Reading a minibinder against a CopG-family ribbon-helix-helix protein, one trial at a time

Target, a ribbon-helix-helix protein of the CopG family from Lentisphaerota: MSGSNLVRLSFSIEEELNDKFETLIREQGYENRSEYIRDMIRKQLTRRHCAAGGDVIGTISFLYDPEKPGLLLKLLKLRNGSPAQVLGDSRALLPRDGICSEMLMIRGKGSDIRALAESIRKQTGVLQTEFVITSPGE
Starting binder, a 91-residue minibinder: MKKLSDEELAEDLAKFYKFLSKLLSDEEAVVIMNFSNDKISISIIYTKDEKKSEKLFEEIKKLAKNLKAKVKVRLSKNKNGYYVIEITKYR

Folding the sequences together gives this model.
């Protein structure tokens, strides 16, 4: 099987949204959907790299097994060792499911917030991790 | 005034998780835990059954009395008829 340089993707979107998407492609001078999508991805990667010099605000949300030996301590050490500042947190334990949902509100460089989220994601016993960066402005 | 170390906080959390998971394993309870610099707040949104709720409340009060730390335990009923046990531990 060849094709190791390209990845084929499929997804579903609403017809009306797709019509608008094709209009944008033509208006902006792109040759095809793949070219547009690749450029959108590159622009987002550049924006992430060139994030504003000041701090941003974000959240990290994760699901984990709170009875995994040592996990709670590891999670606390990760957040306390981060250069990003945890402004607040909340935890919801679902005893029947044996799962804890935790949310951290964080201020810091976007790269530091992403790094903390990735460190949490890698821990054994963490089932899912997501993060959102929300800047108060340009 | 003495701030909890990461090890002390992790140990406290693990004890609460283990206790609550055993006690509530068959229940559709939700336990909200919030941490701040000065206190740990826990809210157990439990059941509409007054007798079960009072039994759990008394059990938690017994455990709080065995701790010499400043712990407050309250029982209330929310607008939806669920009994809520609120635990506050001051650091």
């Amino acid at each position: 099987m060849s094709g190791s340089n390209l990845v084929r993707l499929s997804f579903s979107i609403e017809e009306e949204l797709n019509d608008k998407f094709e209009t944008l492609i033509r208006e902006q001078g792109y040759e095809n959907r793949s070219e547009y999508i690749r450029d959108m991805i590159r622009k987002q990667l550049t924006r992430r790299h060139c994030a504003a010099g000041g701090d941003v605000i974000g959240t990290i949300s994760f699901l984990y097994d709170p009875e995994k030996p040592g996990l709670l301590l590891k999670l606390l050490k990760l957040r306390n060792g981060s250069p990003a500042q945890v402004l607040g947190d909340s935890r919801a334990l679902l005893p029947r499911d044996g799962i804890c949902s935790e949310m951290l509100m964080i201020r810091g460089k976007g790269s530091d917030i992403r790094a903390l989220a990735e460190s949490i994601r890698k821990q054994t016993g963490v089932l899912q991790t997501e993060f959102v960066i929300t800047s108060p402005g340009e | 005034m003495k701030k909890l170390s990461d090890e002390e906080l992790a140990e406290d959390l693990a004890k609460f998780y283990k206790f609550l998971s055993k006690l509530l394993s068959d229940e559709e309870a939700v336990v909200i835990m919030n941490f701040s610099n000065d206190k740990i707040s826990i809210s157990i949104i439990y059941t509409k059954d007054e007798k079960k709720s009072e039994k759990l409340f008394e059990e938690i009060k017994k455990l709080a009395k065995n701790l010499k730390a400043k712990v407050k335990v309250r029982l209330s009923k929310n607008k939806n008829g669920y009994y809520v046990i609120e635990i506050t531990k001051y650091r």

All the structures here are models, and every effect on binding is an estimate from them that no experiment has tested.

The site on the target has two halves. One is a helix offering a greasy face, L72, L73 and L76, with the polar or charged K77, R79 and N80 nearby. The other is a strand running from D89 to L94, with G98 on another strand. Loop residues P66, E67, P95 and R96 fill in the edges. The binder answers with its first helix and first strand. On the helix, A10 sits against target L72 and L73, L9 against L76, E7 pairs with K77, and D6 hydrogen-bonds to N80. Further along, Y17 and S21 reach target Y64 and E67. In the loop after the helix, E28 forms a salt bridge with target R96. Binder strand residues V31 and M33 then pair backbone to backbone with target L93 and R91. Each trial below changes the working design, meaning the best one so far, and is compared with it.

Trial 1 is D26→L, in the loop after the binder's first helix. Should the binder carry D26→L, its affinity for the target is predicted to fall. In the working design, the backbone of D26 hydrogen-bonds to target R96. With leucine the model finds no dependable placement, so there are no new contacts to read. A possible reason is that leucine removes a negative charge close to a positively charged arginine. The starting binder stays the working design.

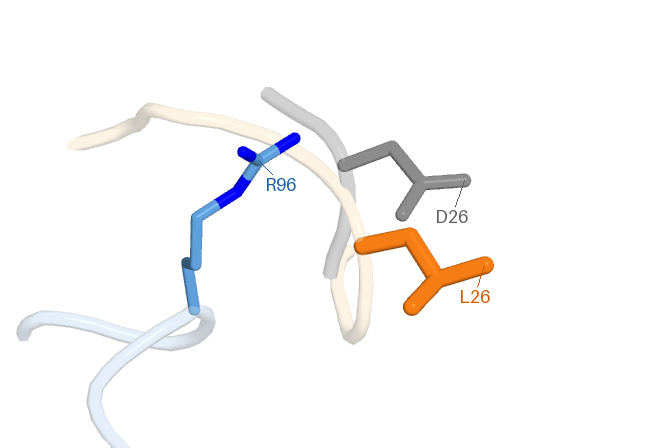
Close-up of D26→L, with the old side chain in gray, the new one in orange and target R96 in blue. Throughout, dashed lines are the polar contacts of just the one model drawn; the description keeps to bonds found in a majority of the models.

Trial 2 is A29→L, in the same loop. The predicted effect of A29→L on binding is null. The alanine only grazes target L93 and P95, and the leucine does little more, touching A92 and L93 lightly. Elsewhere, binder Y17 gains a hydrogen bond to target R91, while L24 loses its contact with P95 and E28 loses its salt bridge with R96. These gains and losses may roughly cancel. The mutation is not carried forward.

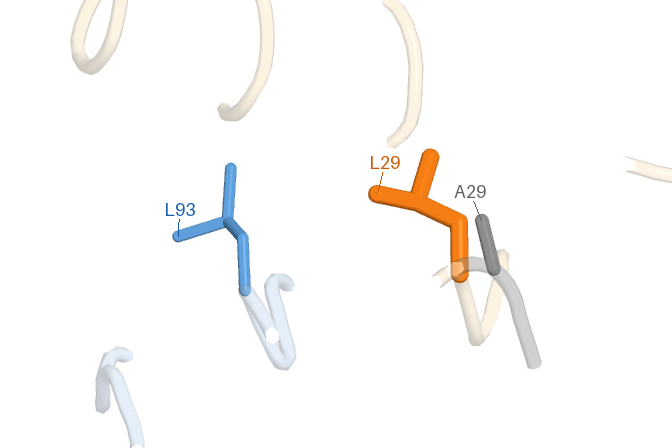
Close-up of A29→L, with the old binder laid onto the new pose and target L93 drawn.

Trial 3 is A10→D, in the middle of the helix face that meets the target. With A10→D, target engagement is predicted to be reduced relative to the working design. The alanine lies against target L72 and L73, a small greasy residue between greasy neighbors. The aspartate has no reliable modeled position. The likely problem is charge: an acidic group gains nothing from leucines and gives up water to sit beside them. A10 stays.

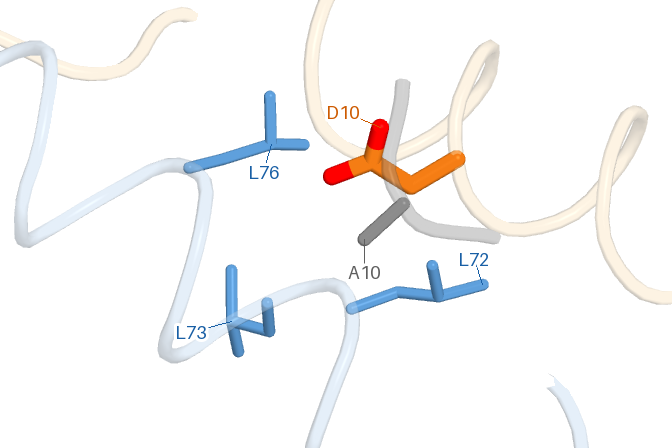
Close-up of A10→D, with the variant laid onto the earlier design's pose and target L72, L73 and L76 drawn.

Trial 4 is A10→L + V31→F + M33→I, one helix position and two on the strand. Should the binder carry A10→L + V31→F + M33→I, its affinity for the target is predicted to fall. Before the change, A10 touches target L72 and L73, while V31 and M33 pair through their backbones with L93 and R91 and also rest against them. Afterward none of the three has a trustworthy placement. All the new side chains are greasy, so polarity is not the obvious culprit; extra bulk at 10 or 31 could be, but the trial cannot separate the three mutations. The working design is unchanged.

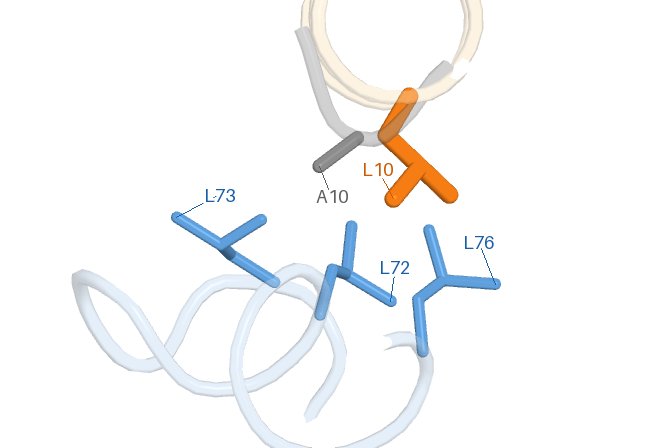
Close-up of A10→L, with the variant laid onto the earlier design's pose and target L72, L73 and L76 drawn.

Trial 5 is F35→E, on the binder's first strand. The predicted effect of F35→E on binding is favorable. The phenylalanine rests against target R91, and its backbone hydrogen-bonds to D89. The glutamate keeps a backbone link to D89 and adds salt bridges with R79 and R91. It also puts a negative charge near D89, which is a cost. The inference is that pairing with two arginines outweighs that repulsion. Hydrogen bonds from Y17 to target Y64 and from the D26 backbone to R96 disappear in this model. F35→E enters the working design.

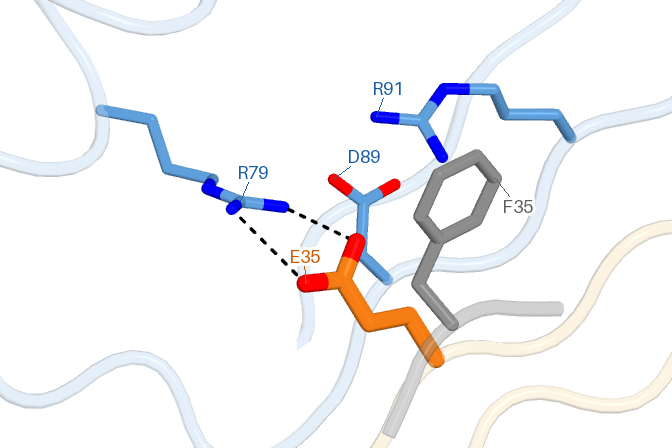
Close-up of F35→E, with target R79, D89 and R91 drawn.

Trial 6 is D6→E, near the start of the helix. With D6→E, target engagement is predicted to be comparable to that of the working design. D6 touches target K77 and N80 and hydrogen-bonds to N80. The longer glutamate keeps that hydrogen bond and adds a salt bridge with K77, but binder E35 loses its salt bridge with R91 in the same model. One charge pair gained against one lost fits a flat result. D6 stays.

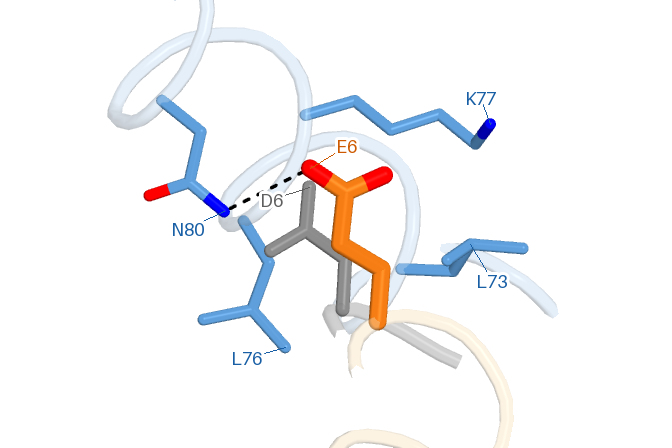
Close-up of D6→E, with target L73, L76, K77 and N80 drawn.

Trial 7 is A14→L, one helical turn on from A10. Should the binder carry A14→L, its affinity for the target is predicted to rise. The alanine makes only slight contact with target L72. The leucine lies against both L72 and E67, and binder K18 now touches E67 too. The simplest reading is that a larger greasy side chain covers more of L72. A14→L joins the working design.

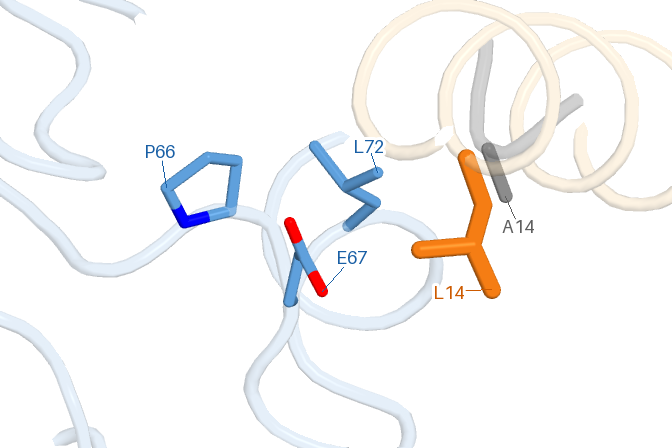
Close-up of A14→L, with target P66, E67 and L72 drawn.

Trial 8 is S21→I, toward the end of the helix. The predicted effect of S21→I on binding is favorable. The serine hydrogen-bonds to target E67. The isoleucine gives that up and rests against E67, L93 and P95 instead. Binder E35 loses both arginine salt bridges in this model, yet the prediction still improves, which suggests that greasy contact with L93 and P95 is worth more here than one polar link. S21→I is carried forward.

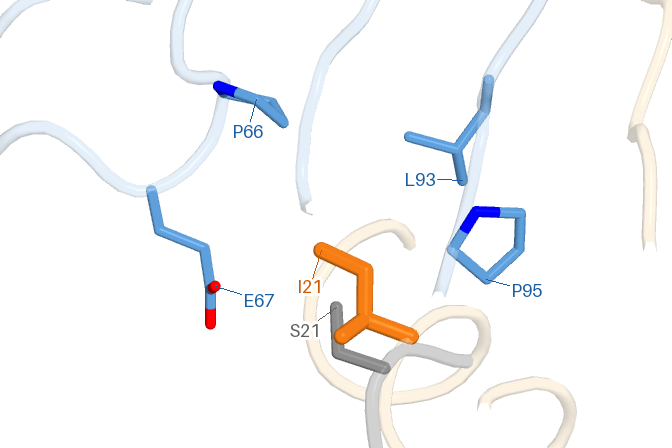
Close-up of S21→I, with target P66, E67, L93 and P95 drawn.

Trial 9 is E28→G, in the loop between helix and strand. With E28→G, target engagement is predicted to be reduced relative to the working design. The glutamate touches target R96 and forms a salt bridge with it. Glycine has no side chain to do either and leaves only a faint contact. Losing that charge pair is the likely reason. E28 stays.

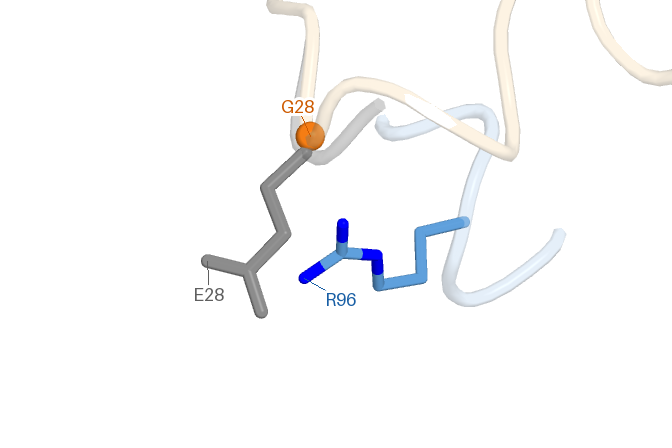
Close-up of E28→G, with target R96 drawn.

Trial 10 is L14→Y + L20→V + E35→D, two helix positions and one on the strand. Should the binder carry L14→Y + L20→V + E35→D, its affinity for the target is predicted to fall. The direct contacts hardly explain it. Tyrosine at 14 touches target E67 as well as L72, valine at 20 still meets L93, and aspartate at 35 keeps its backbone pairing with D89. Binder M33 does lose its contact with R91. No single mutation can be blamed, and none is kept.

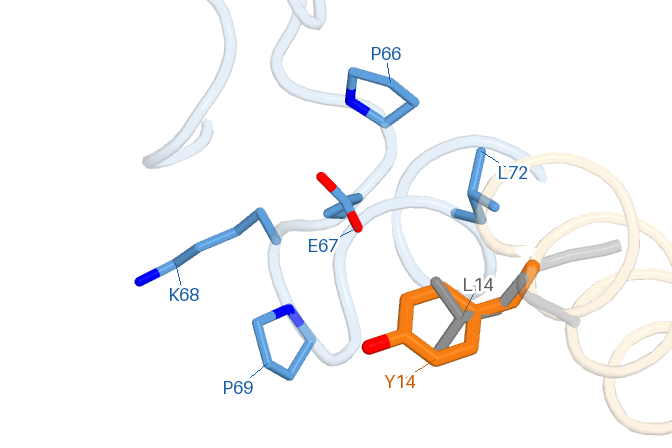
Close-up of L14→Y, with target P66, E67, K68, P69 and L72 drawn.

Trial 11 is Y17→V + A29→I + I32→L, spread over helix, loop and strand. The predicted effect of Y17→V + A29→I + I32→L on binding is favorable. Y17 had touched target P66, L72 and L93 and hydrogen-bonded to R91; valine keeps only P66. In return, I29 rests against P95, L32 settles on A92, and M33 now reaches L93. The added greasy contact may repay what the tyrosine gave, but the three mutations arrive together and the credit cannot be divided. All three enter the working design.

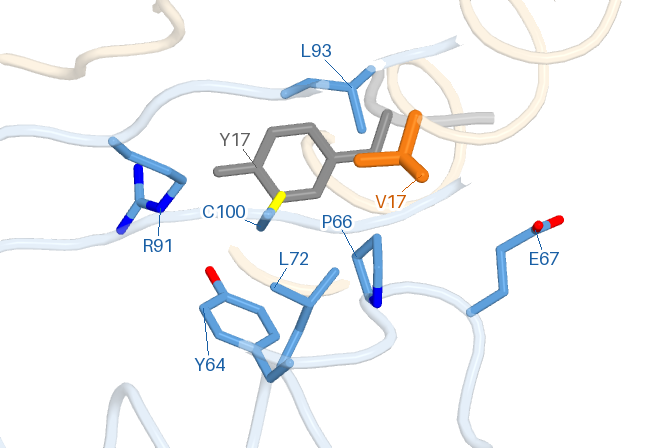
Close-up of Y17→V, with target Y64, P66, E67, L72, R91, L93 and C100 drawn.

Trial 12 is E28→G again, now in the updated working design. With E28→G, target engagement is predicted to be greatly reduced relative to the working design. As before, the contact and salt bridge with target R96 vanish. Binder V17 and V30 pick up contacts with L93 and A92, but these evidently do not compensate for the missing charge pair. E28 stays.

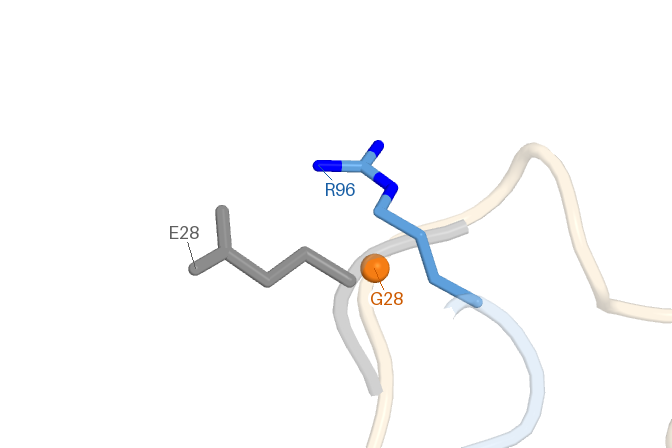
Close-up of E28→G in the updated design, with target R96 drawn.

Trial 13 is V17→M, on the helix. Should the binder carry V17→M, its affinity for the target is predicted to hold steady. Valine touches only target P66, while the longer methionine also reaches L72 and L93. Against that, I29 loses its contact with P95, which may offset the gain. V17 stays.

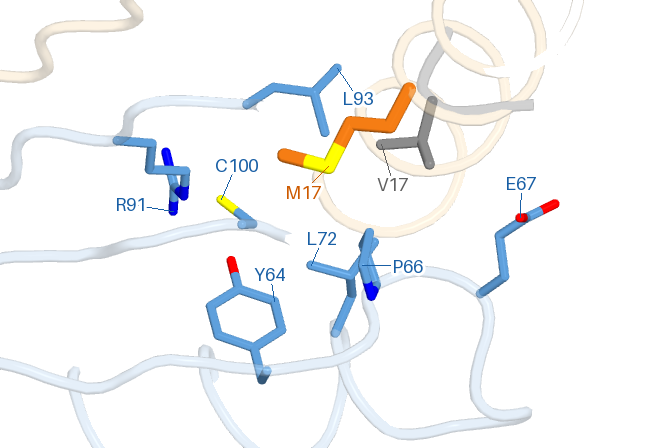
Close-up of V17→M, with target Y64, P66, E67, L72, R91, L93 and C100 drawn.

Trial 14 is M33→V, on the strand. The predicted effect of M33→V on binding is strongly unfavorable. M33 pairs through its backbone with target R91 and rests its side chain on L93. Valine keeps the backbone pairing but touches R91 instead of L93. The shorter side chain probably cannot replace methionine's greasy contact. M33 stays.

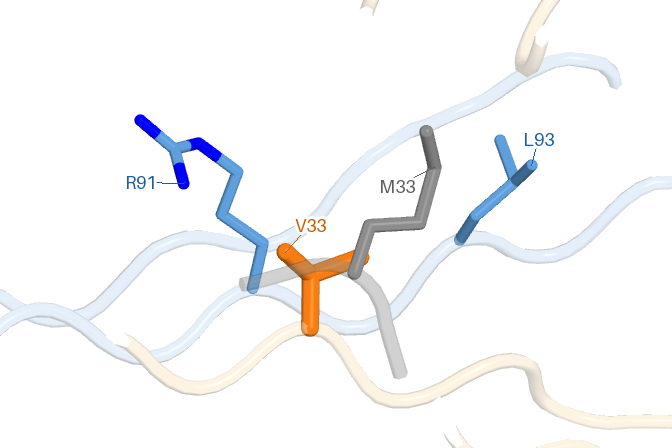
Close-up of M33→V, with target R91 and L93 drawn.

Trial 15 is S5→T, just ahead of the helix. With S5→T, target engagement is predicted to be comparable to that of the working design. Neither residue has a lasting contact with the target, and the two are chemically similar, so little change is expected. S5 stays.

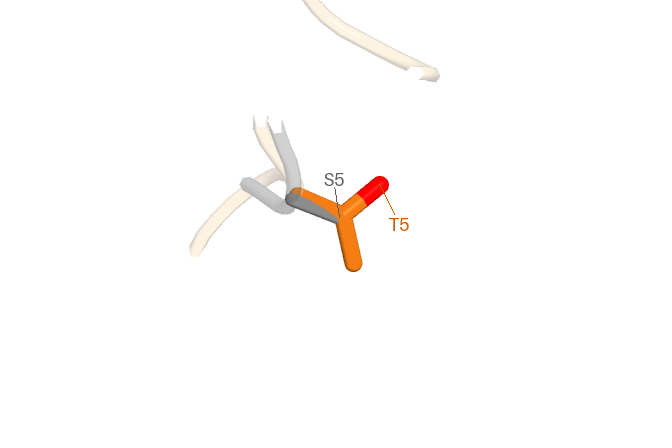
Close-up of S5→T, with no target residue near enough to be drawn.

Trial 16 is L14→I, on the helix. Should the binder carry L14→I, its affinity for the target is predicted to fall. Leucine touches target E67 and L72; isoleucine keeps only L72. Binder A10 also loses L72, and I29 loses P95. The two side chains are equally greasy and the same size, so shape is the likelier cause. L14 stays.

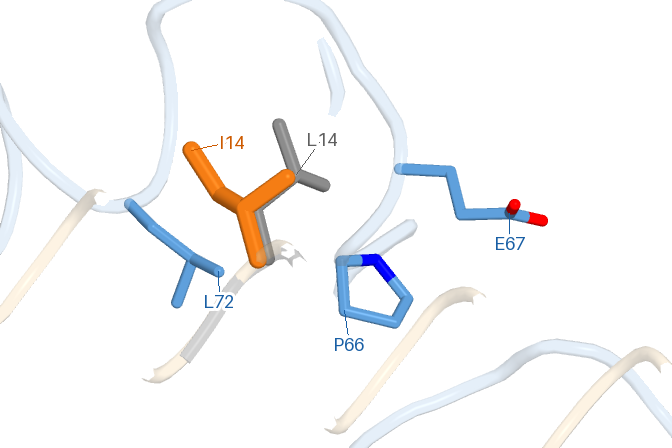
Close-up of L14→I, with target P66, E67 and L72 drawn.

The best design overall is therefore the one from trial 11, carrying A14→L, Y17→V, S21→I, A29→I, I32→L and F35→E. It is predicted to bind far better than the starting binder, and its modeled interface is a confident one.

Final binder: MKKLSDEELAEDLLKFVKFLIKLLSDEEIVVLMNESNDKISISIIYTKDEKKSEKLFEEIKKLAKNLKAKVKVRLSKNKNGYYVIEITKYR

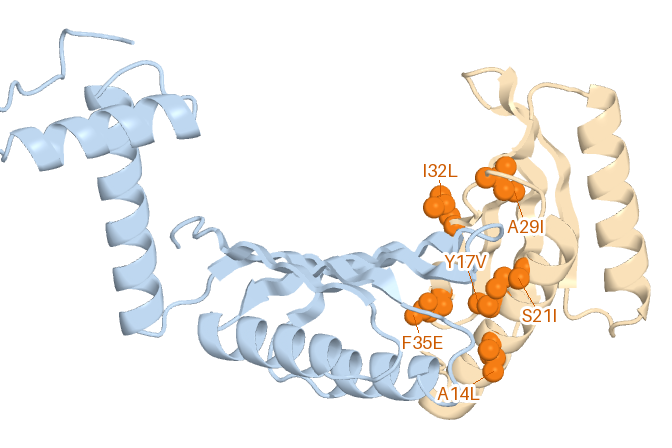
The whole final complex, with the target in pale blue, the binder in pale orange and the side chains that differ from the start as orange spheres.

What does this target want from a binder? The predictions favor a greasy helix face against target L72, L73 and L76, flanked by charge. Position 10 should stay small and uncharged: aspartate is predicted to hurt, and leucine appears only in a losing combination. Position 14 wants leucine, ahead of both alanine and isoleucine. Position 21 favors isoleucine over serine, facing L93 and P95. Position 17 is tolerant, with valine and methionine about equal. At position 6, either acid serves beside K77 and N80.

In the loop, keep E28 for R96, since removing it is predicted to hurt twice, and keep D26 rather than leucine. Isoleucine at 29 and leucine at 32 belong to a winning set but are unproven alone, and leucine at 29 changes nothing by itself. On the strand, keep methionine at 33 to cover L93, and prefer glutamate to phenylalanine at 35, near R79 and R91. Above all, avoid placing charge against the leucines or stripping it from beside the arginines.